Client: The target is the ribonuclease P protein component from Candidatus Atelocyanobacterium thalassa, part of the enzyme that trims transfer RNA precursors: MGLPKNNRLRHYKAFKSVYKRGECYQSSQFIMHSLFDTNKNHQILPTQFGISISQKVSKKAIVRNYLKRQVKSVIRTFLPKIVSGYQVVIVVKKQPQVCQYNIFLREIKELLINAKIVYGY
The binder is a nanobody, and this starting version is the first parent sequence: QVQLVESGGGLVQAGASLRLSCAASGSLLSIPHYKLGWYRQAPGKQRELVAAIYTKPGYINYADSVKGRFTISRDRAKNMVYLQMNSLKPEDTAVYYCNFHLYLRGKYYDSWGQGTQVTVSS

In silico complex, binder last:
């Protein structure tokens, strides 16, 4: 299932800002960009996630949508312990044909911990 | 709920220093990602941010008008936040408020102290 509305990074300008201004973290399967940001009134905003998968990963939309759903499923397991105020883009790298949920879980957890976006692990 | 109690205000001459303290208590302090800050409100003006600590990732923000003169700090073990105010100017005269701000699971939590008066005479 998808992410809650408050945790979705939606606007193209927001993706561009995260790529331009964010910190970069890498794993075998992913590149993660994260940016801590507040609104003009210095309020903490909900952490928002965007998932980017190019056609170079797969030309088949079914495959890209499947990969996107797996990444969202992993993110959902961490939401109770997510630090507020980040904008995060997860870029899916070109994959071997067989890539398991447990690999996605381990790598995304490590990225979130390294970026200090999750606590309690 | 978070309760905030400020202290350390007073009347001083221009160029002097003051240190404000804010004691925080309450169960939401167990959440590791919140903002603690100082705001001020001068007569006839809107409340404005002075300085804030975002406890995760540890980011500190200052108003341009106080950069280089004021320093925000905290004692995590004692749940205290401080504002060291150096080289005070008459323009710094205001009521200073301690603020707690948290977004958690779809809800915002805001708490304010009672305020402490800082008066800077020329």
């Amino acid at each position: 299932m998808g992410l809650p509305k408050n945790n979705r990074l939606r606007h193209y300008k927001a993706f561009k800002s995260v790529y331009k201004r964010g910190e970069c973290y890498q794993s075998s399967q992913f590149i993660m960009h994260s940016l801590f940001d507040t609104n003009k009134n210095h309020q903490i905003l909900p952490t928002q996630f965007g998932i980017s998968i190019s056609q170079k990963v797969s030309k088949k939309a079914i495959v890209r949508n499947y990969l996107k759903r797996q990444v969202k499923s992993v993110i959902r397991t961490f939401l109770p312990k997510i630090v507020s105020g980040y904008q995060v883009v997860i870029v899916v790298k070109k994959q071997p044909q067989v890539c398991q949920y447990n690999i996605f879980l381990r790598e995304i957890k490590e990225l979130l911990i390294n970026a200090k976006i999750v606590y309690g692990y | 709920q978070v309760q905030l109690v400020e202290s350390g205000g007073g009347l001083v001459q221009a160029g002097a220093s003051l240190r404000l303290s804010c004691a925080a208590s309450g169960s939401l302090l167990s959440i590791p990602h919140y903002k603690l800050g100082w705001y001020r409100q001068a007569p006839g003006k809107q409340r404005e941010l002075v300085a804030a600590i975002y406890t995760k990732p540890g980011y500190i923000n200052y108003a341009d008008s106080v950069k280089g003169r004021f320093t925000i700090s905290r004692d995590r073990a004692k749940n205290m936040v401080y504002l060291q105010m150096n080289s005070l100017k008459p323009e710094d005269t205001a009521v200073y408020y301690c603020n707690f701000h948290l977004y958690l699971r779809g809800k915002y939590y805001d708490s304010w102290g009672q305020g402490t008066q800082v008066t800077v005479s020329s």
Where on the target does it sit?

Consultant: On a patch made mostly of loops. The target's I44, L45, P46 and V83 give it a greasy middle, F36, Y86 and Y119 add aromatic rings, and N41, H42, Q43, S84 and K116 supply polar groups. All three of the nanobody's binding loops (CDR1, CDR2 and CDR3) take part. Residues are numbered straight along each chain, not by an antibody scheme. Nothing here has been measured at the bench: the structures and the effects of every edit are computed.

Client: Start in CDR1, with Y34->I as the only edit. Y34 just grazes the target's I44. What happens?

Consultant: The candidate ranks far lower, so the parent sequence is unchanged. The model no longer settles on a dependable arrangement, which leaves no contacts to read for I34. Y34 has so little contact to lose that the interface doesn't explain a drop of this size.

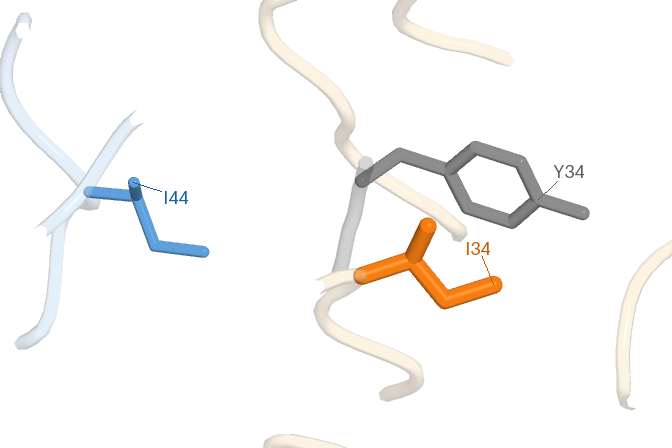
Close-up of Y34->I beside the target's I44, with the old side chain gray, the new one orange and the target blue. Only one of the repeated predictions is pictured each time, with dashes for its possible hydrogen bonds; the text goes by what most predictions agree on, which may be fewer bonds.

Client: Next, three edits together: Y34->L in CDR1, Y59->W in CDR2 and G106->D in CDR3. Y59 lies against the target's F36, while G106 has no lasting contact. How does that fare?

Consultant: It is expected to be a much weaker binder, and the parent sequence stays. No trustworthy pose comes out, so whether W59 still covers F36 is unknown. With three edits made at once, the loss can't be assigned to any one of them.

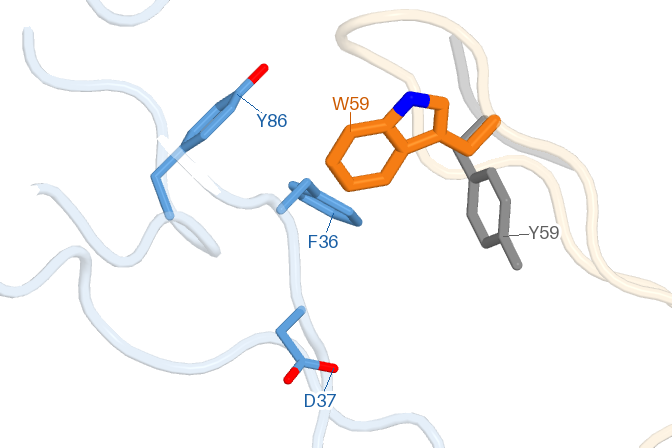
Y59->W laid onto the earlier design's pose, near the target's F36, D37 and Y86.

Client: In CDR3, H101 sits against the target's Q43 and I44, and its side chain hydrogen-bonds to the backbone of I44. What does H101->R do by itself?

Consultant: The modelled interaction gets weaker, and H101 remains. The model can't place the altered loop with confidence. A likely reason is that arginine, longer and positively charged, is harder to fit against I44 than histidine.

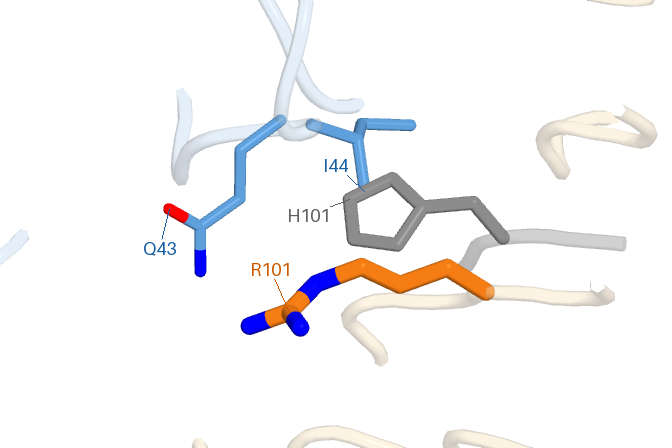
Close-up of H101->R with the target's Q43 and I44.

Client: Now I31->P in CDR1, Y54->N in CDR2 and R105->N in CDR3, all in one candidate. I31 only brushes Y119. Y54 covers F36, T38 and I44 and hydrogen-bonds to the backbone of H42, and R105 bonds to the backbone of P80.

Consultant: This one ranks lower, so none of the three is kept. The binding arrangement is again uncertain. Asparagine is smaller than tyrosine and has no ring, so poorer cover over F36 and I44 may be part of the cost, though the other two edits could contribute as well.

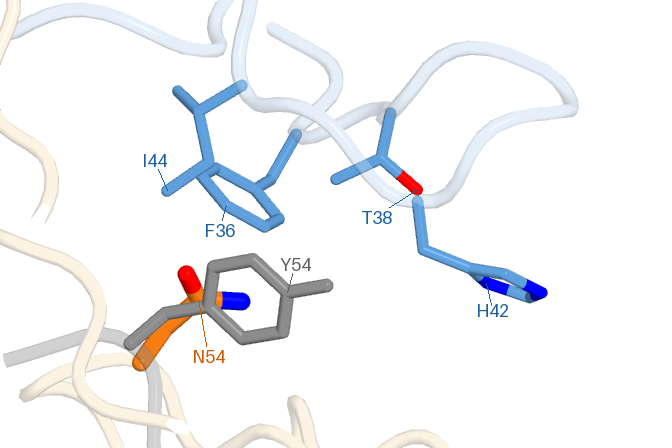
Close-up of Y54->N among the target's F36, T38, H42 and I44.

Client: Take a pair: Y59->E in CDR2 and Y103->I in CDR3. Y59 rests on F36. Y103 lies against P46 and S84, and its own backbone bonds to S84. Does the pair help?

Consultant: No, it is expected to be a weaker binder, and both tyrosines stay. The prediction offers no reliable contacts for either new residue. A negative charge facing the ring of F36 is probably unfavorable, but the pair doesn't show how much of the loss comes from E59 and how much from I103.

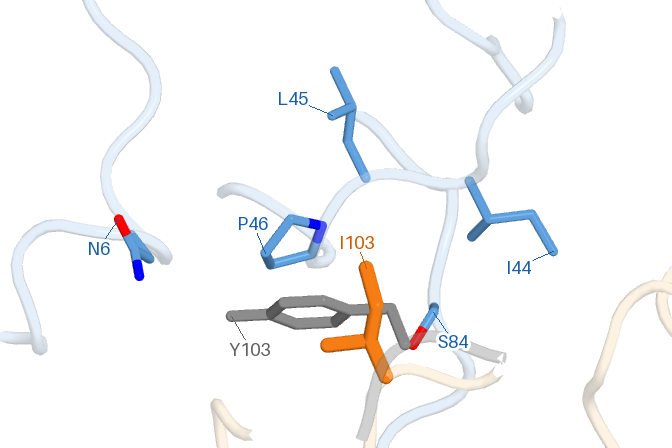
Close-up of Y103->I near the target's N6, I44, L45, P46 and S84.

Client: Then I31->V in CDR1 with Y54->E in CDR2 and Y103->E in CDR3. That puts two acids where tyrosines touch the target.

Consultant: The modelled interaction gets much weaker, and the parent sequence is unchanged. No firm pose survives. The likeliest problem is charge, since Y54 and Y103 both lie against greasy target residues, I44 for one and P46 for the other. The candidate can't say which glutamate matters more.

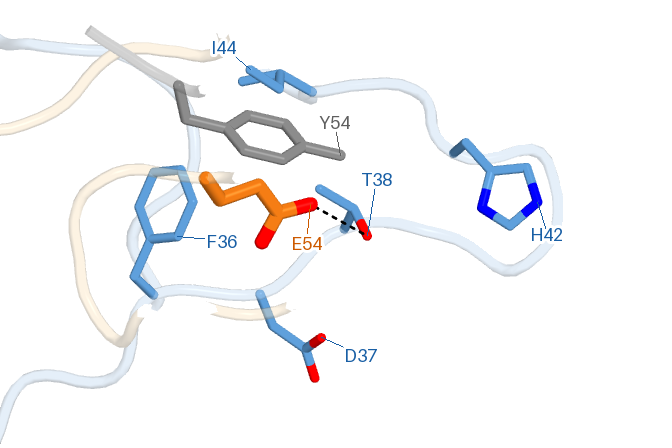
Close-up of Y54->E with the target's F36, D37, T38, H42 and I44.

Client: P32, in CDR1, sits against the target's Y119. What if P32->D is the only edit?

Consultant: It ranks lower, and P32 is retained. The modelled complex loses its definite shape. Proline offers a nonpolar surface to the ring of Y119, and a charged aspartate probably makes a poorer partner there.

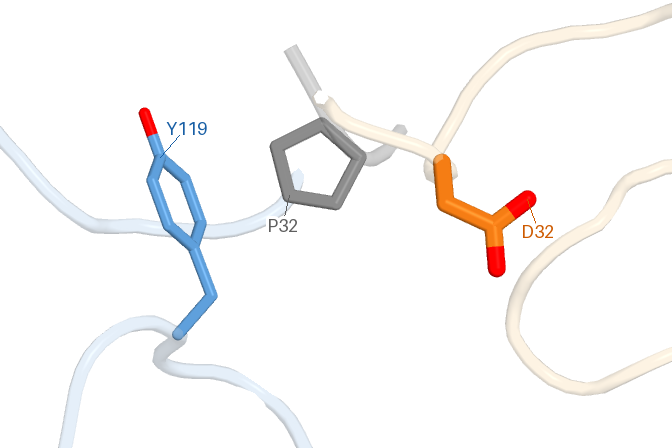
Close-up of P32->D beside the target's Y119.

Client: And the same acid one position earlier, I31->D alone, where the isoleucine only brushes Y119?

Consultant: Weaker again, by prediction, so I31 stays. The pose is unsettled here too. Contact at I31 is slight, so the interface explains the result only in part; a charge placed close to an aromatic ring may be what hurts.

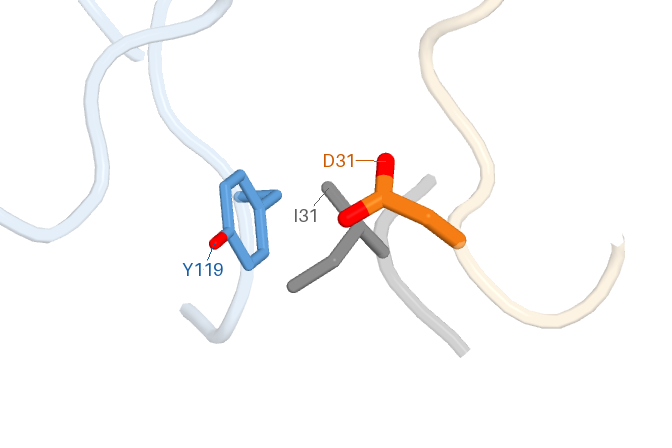
Close-up of I31->D beside the target's Y119.

Client: Two more in CDR1: H33->N and K35->A together. H33 touches V83 and Y119 and hydrogen-bonds to S84, including its backbone. K35 reaches the backbone of H42 and lies along I44.

Consultant: The pair is expected to be a weaker binder, and neither edit is carried forward. How the loop would sit afterwards is unclear. Asparagine is smaller than histidine and probably covers V83 and Y119 less well, while alanine can't replace the lysine's hydrogen bond. The two effects aren't separated here.

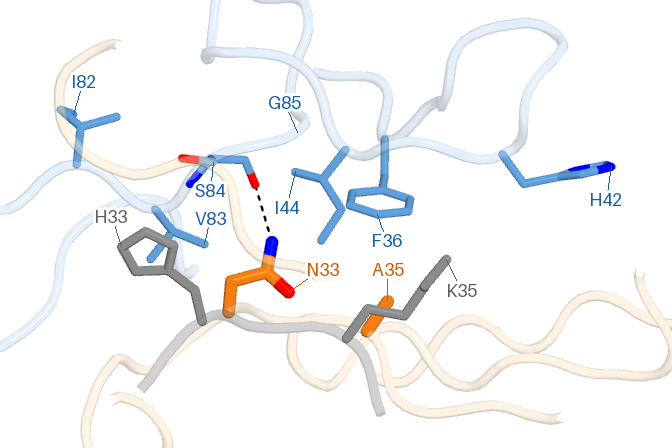
Close-up of H33->N and K35->A, with the target's F36, H42, I44, I82, V83, S84 and G85.

Client: Back to CDR3 for Y103->H, with nothing else altered. It exchanges one ring for a smaller, more polar one against P46 and S84.

Consultant: This candidate ranks far lower, and Y103 stays. The model finds no stable placement. Because it is a single edit, the loss does belong to position 103, but the contacts don't show why a fairly modest swap should cost so much.

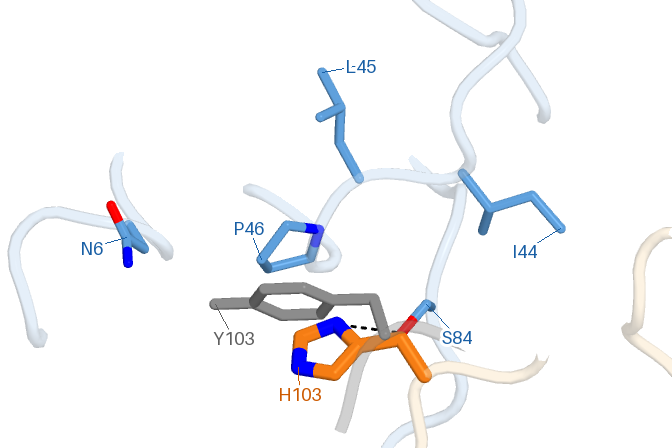
Close-up of Y103->H near the target's N6, I44, L45, P46 and S84.

Client: H101 once more, this time H101->N alone. Asparagine is small, polar and uncharged.

Consultant: The modelled interaction gets stronger, and this candidate becomes the parent sequence. N101 keeps the hydrogen bond to the backbone of I44 and adds one to Q43, though it no longer rests on I44 itself. Nearby, Y39 now touches and bonds to H42, and Y108 reaches Q43. In exchange, L49, Y54 and N61 lose their contacts with H42. A compact side chain that can still hydrogen-bond probably suits this polar edge.

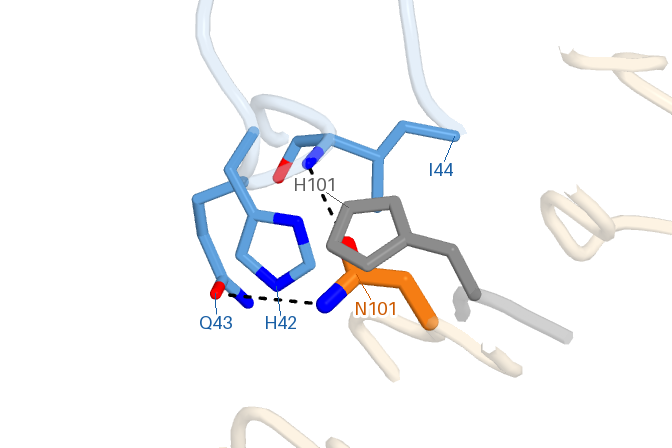
Close-up of H101->N with the target's H42, Q43 and I44.

Client: With N101 in place, try Y59->M in CDR2 plus Y103->N and L104->V in CDR3. Y59 now touches T38 as well as F36, and L104 only skims Y119.

Consultant: It ranks lower, so only N101 is kept. This time the contacts can be read. M59 holds F36 but loses T38. N103 rests on L45 and P46 and keeps its backbone bond to S84, and V104 does no more than L104 did. Elsewhere, N101 loses its bond to Q43 and Y39 its contacts with H42, while L49 and Y54 regain H42 and Y108 bonds to Q43. Gains and losses are mixed, and they don't identify the edit at fault.

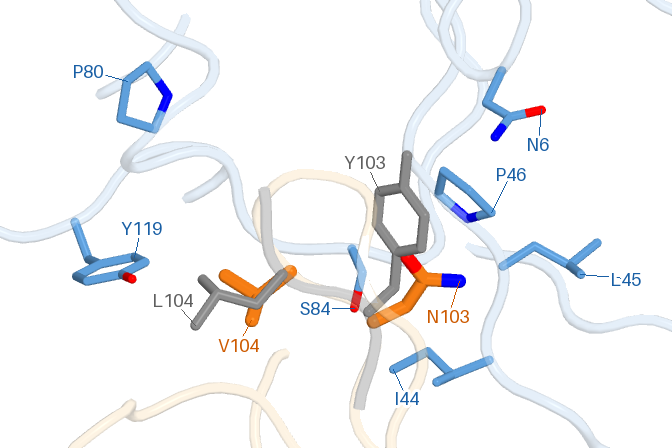
Close-up of Y103->N and L104->V, with the target's N6, I44, L45, P46, P80, S84 and Y119.

Client: What about Y103->N paired with H33->N instead, so that CDR1 and CDR3 each gain an asparagine?

Consultant: That is expected to be a much weaker binder, and H33 and Y103 both remain. The pose becomes unreliable. H33's contacts with V83, Y119 and S84 are all put at risk, and asparagine is probably too small to replace them, but the share owed to N103 is unknown.

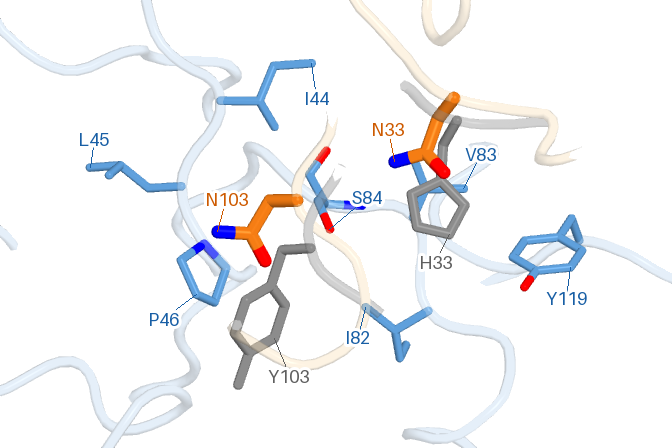
Close-up of Y103->N and H33->N, with the target's I44, L45, P46, I82, V83, S84 and Y119.

Client: Now a CDR3 trio: L102->A, Y103->N and Y108->S. L102 hardly meets I44, while Y108 rests on Q43 and P46. All three side chains shrink.

Consultant: The trio ranks higher and becomes the parent sequence, so A102, N103 and S108 join N101. The whole pose shifts. N103 now lies against I44, L45 and P46 with its backbone bond to S84 intact, while A102 and S108 have no lasting contact. H33 moves onto F36 and I44, giving up Y119 and one of its bonds to S84. Y39 trades its bond to H42 for one to the backbone of N41. Less bulk in CDR3 may allow the closer fit, but the credit belongs to the set, not to any single edit.

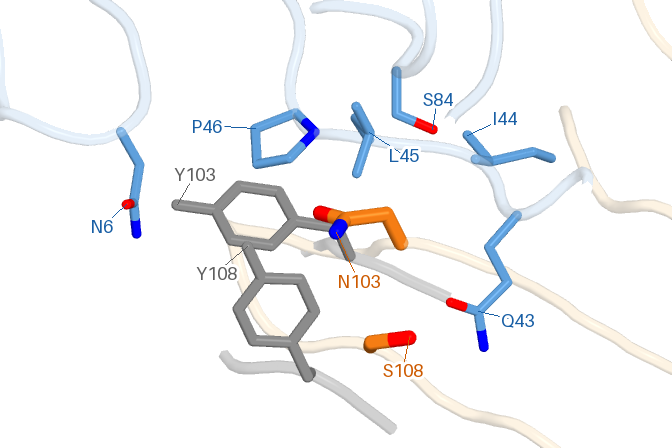
Close-up of Y103->N and Y108->S, with the target's N6, Q43, I44, L45, P46 and S84.

Client: On that new parent sequence, combine K35->A in CDR1 with K56->H in CDR2. K35 bonds to the backbone of H42, and K56 lies against V83.

Consultant: The modelled interaction gets stronger again, and both edits are carried forward. H56 keeps V83 and adds Y86 and K116, with hydrogen bonds to Y86 and to the backbone of K116. A35 just grazes I44, so the lysine's bond is gone, as is Y39's bond to N41. The new contacts gather around H56, whose ring can both pack and hydrogen-bond, which probably suits this corner. Still, the two edits were not tried apart.

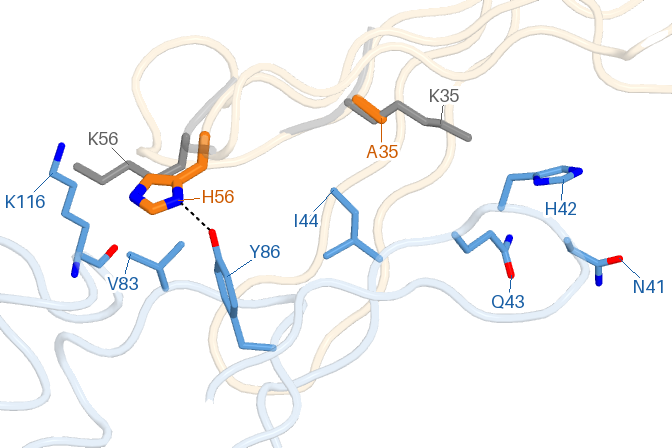
Close-up of K56->H and K35->A, with the target's N41, H42, Q43, I44, V83, Y86 and K116.

Client: Y34->I again, alone, but on this much-altered parent sequence. Does the background matter?

Consultant: It does: here the candidate ranks about level with its parent, so Y34 stays. I34 grazes I44 just as Y34 did, and the neighboring A35 settles more fully on I44. That small gain doesn't change the predicted standing.

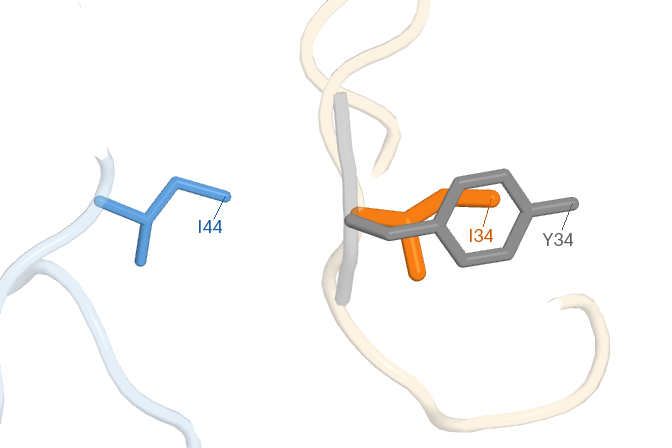
Close-up of Y34->I beside the target's I44.

Client: Last in this conversation, A35->F, N101->A and N103->Y together. The third restores the original tyrosine.

Consultant: It is expected to be a far weaker binder, and the parent sequence holds. No dependable pose remains. Alanine can't make the side-chain hydrogen bond that N101 gives the backbone of I44, which is a probable part of the loss. The roles of F35 and Y103 can't be separated from it.

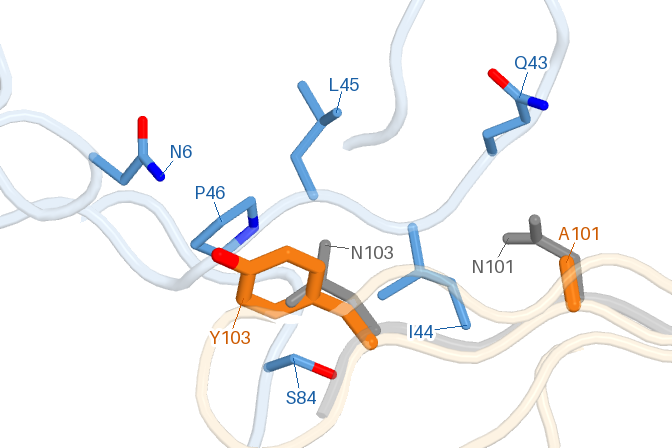
N103->Y and N101->A laid onto the earlier design's pose, with the target's N6, Q43, I44, L45, P46 and S84.

Client: So which sequence comes out on top overall?

Consultant: The one carrying K35->A, K56->H, H101->N, L102->A, Y103->N and Y108->S. It ranks far higher than the starting nanobody, and its predicted interface is well defined: QVQLVESGGGLVQAGASLRLSCAASGSLLSIPHYALGWYRQAPGKQRELVAAIYTHPGYINYADSVKGRFTISRDRAKNMVYLQMNSLKPEDTAVYYCNFNANLRGKSYDSWGQGTQVTVSS

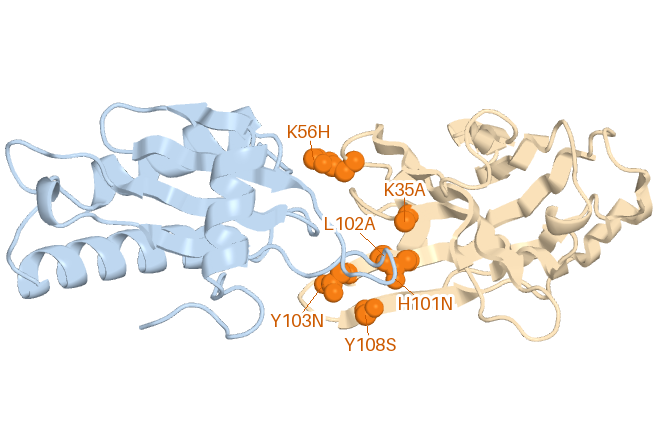
The whole final complex, target pale blue and binder pale orange, with side chains that differ from the start shown as orange spheres.

Client: What does this target want from a binder, then?

Consultant: The predictions favor aromatic side chains in CDR2 over the target's F36. Y54 and Y59 fill that role, and every set that replaced either one ranked lower, though neither was tested alone. P57 also touches F36 but was never varied.

At 56, histidine is favored for reaching V83, Y86 and K116, with the caution that it arrived together with K35->A. At 33, histidine looks worth keeping: both sets with asparagine there ranked lower.

Position 101 gives the clearest lesson. A small, polar, uncharged asparagine beats histidine, arginine does worse, and a set that included alanine fell sharply.

Position 103 depends on its surroundings. Asparagine is in two losing sets and one winning set, the one where L102 and Y108 also shrink. Histidine alone did badly on the starting sequence, and isoleucine and glutamate were in sets that ranked lower.

As for what to avoid, the predictions speak against aspartate at 31 or 32, near Y119, and against arginine at 101. Glutamate at 54, 59 or 103 looks poor too, but was only seen in combinations. Finally, an edit's effect can change with its background: Y34->I is costly on the starting sequence and neutral on the later one, so a side chain is best judged in the sequence that will carry it.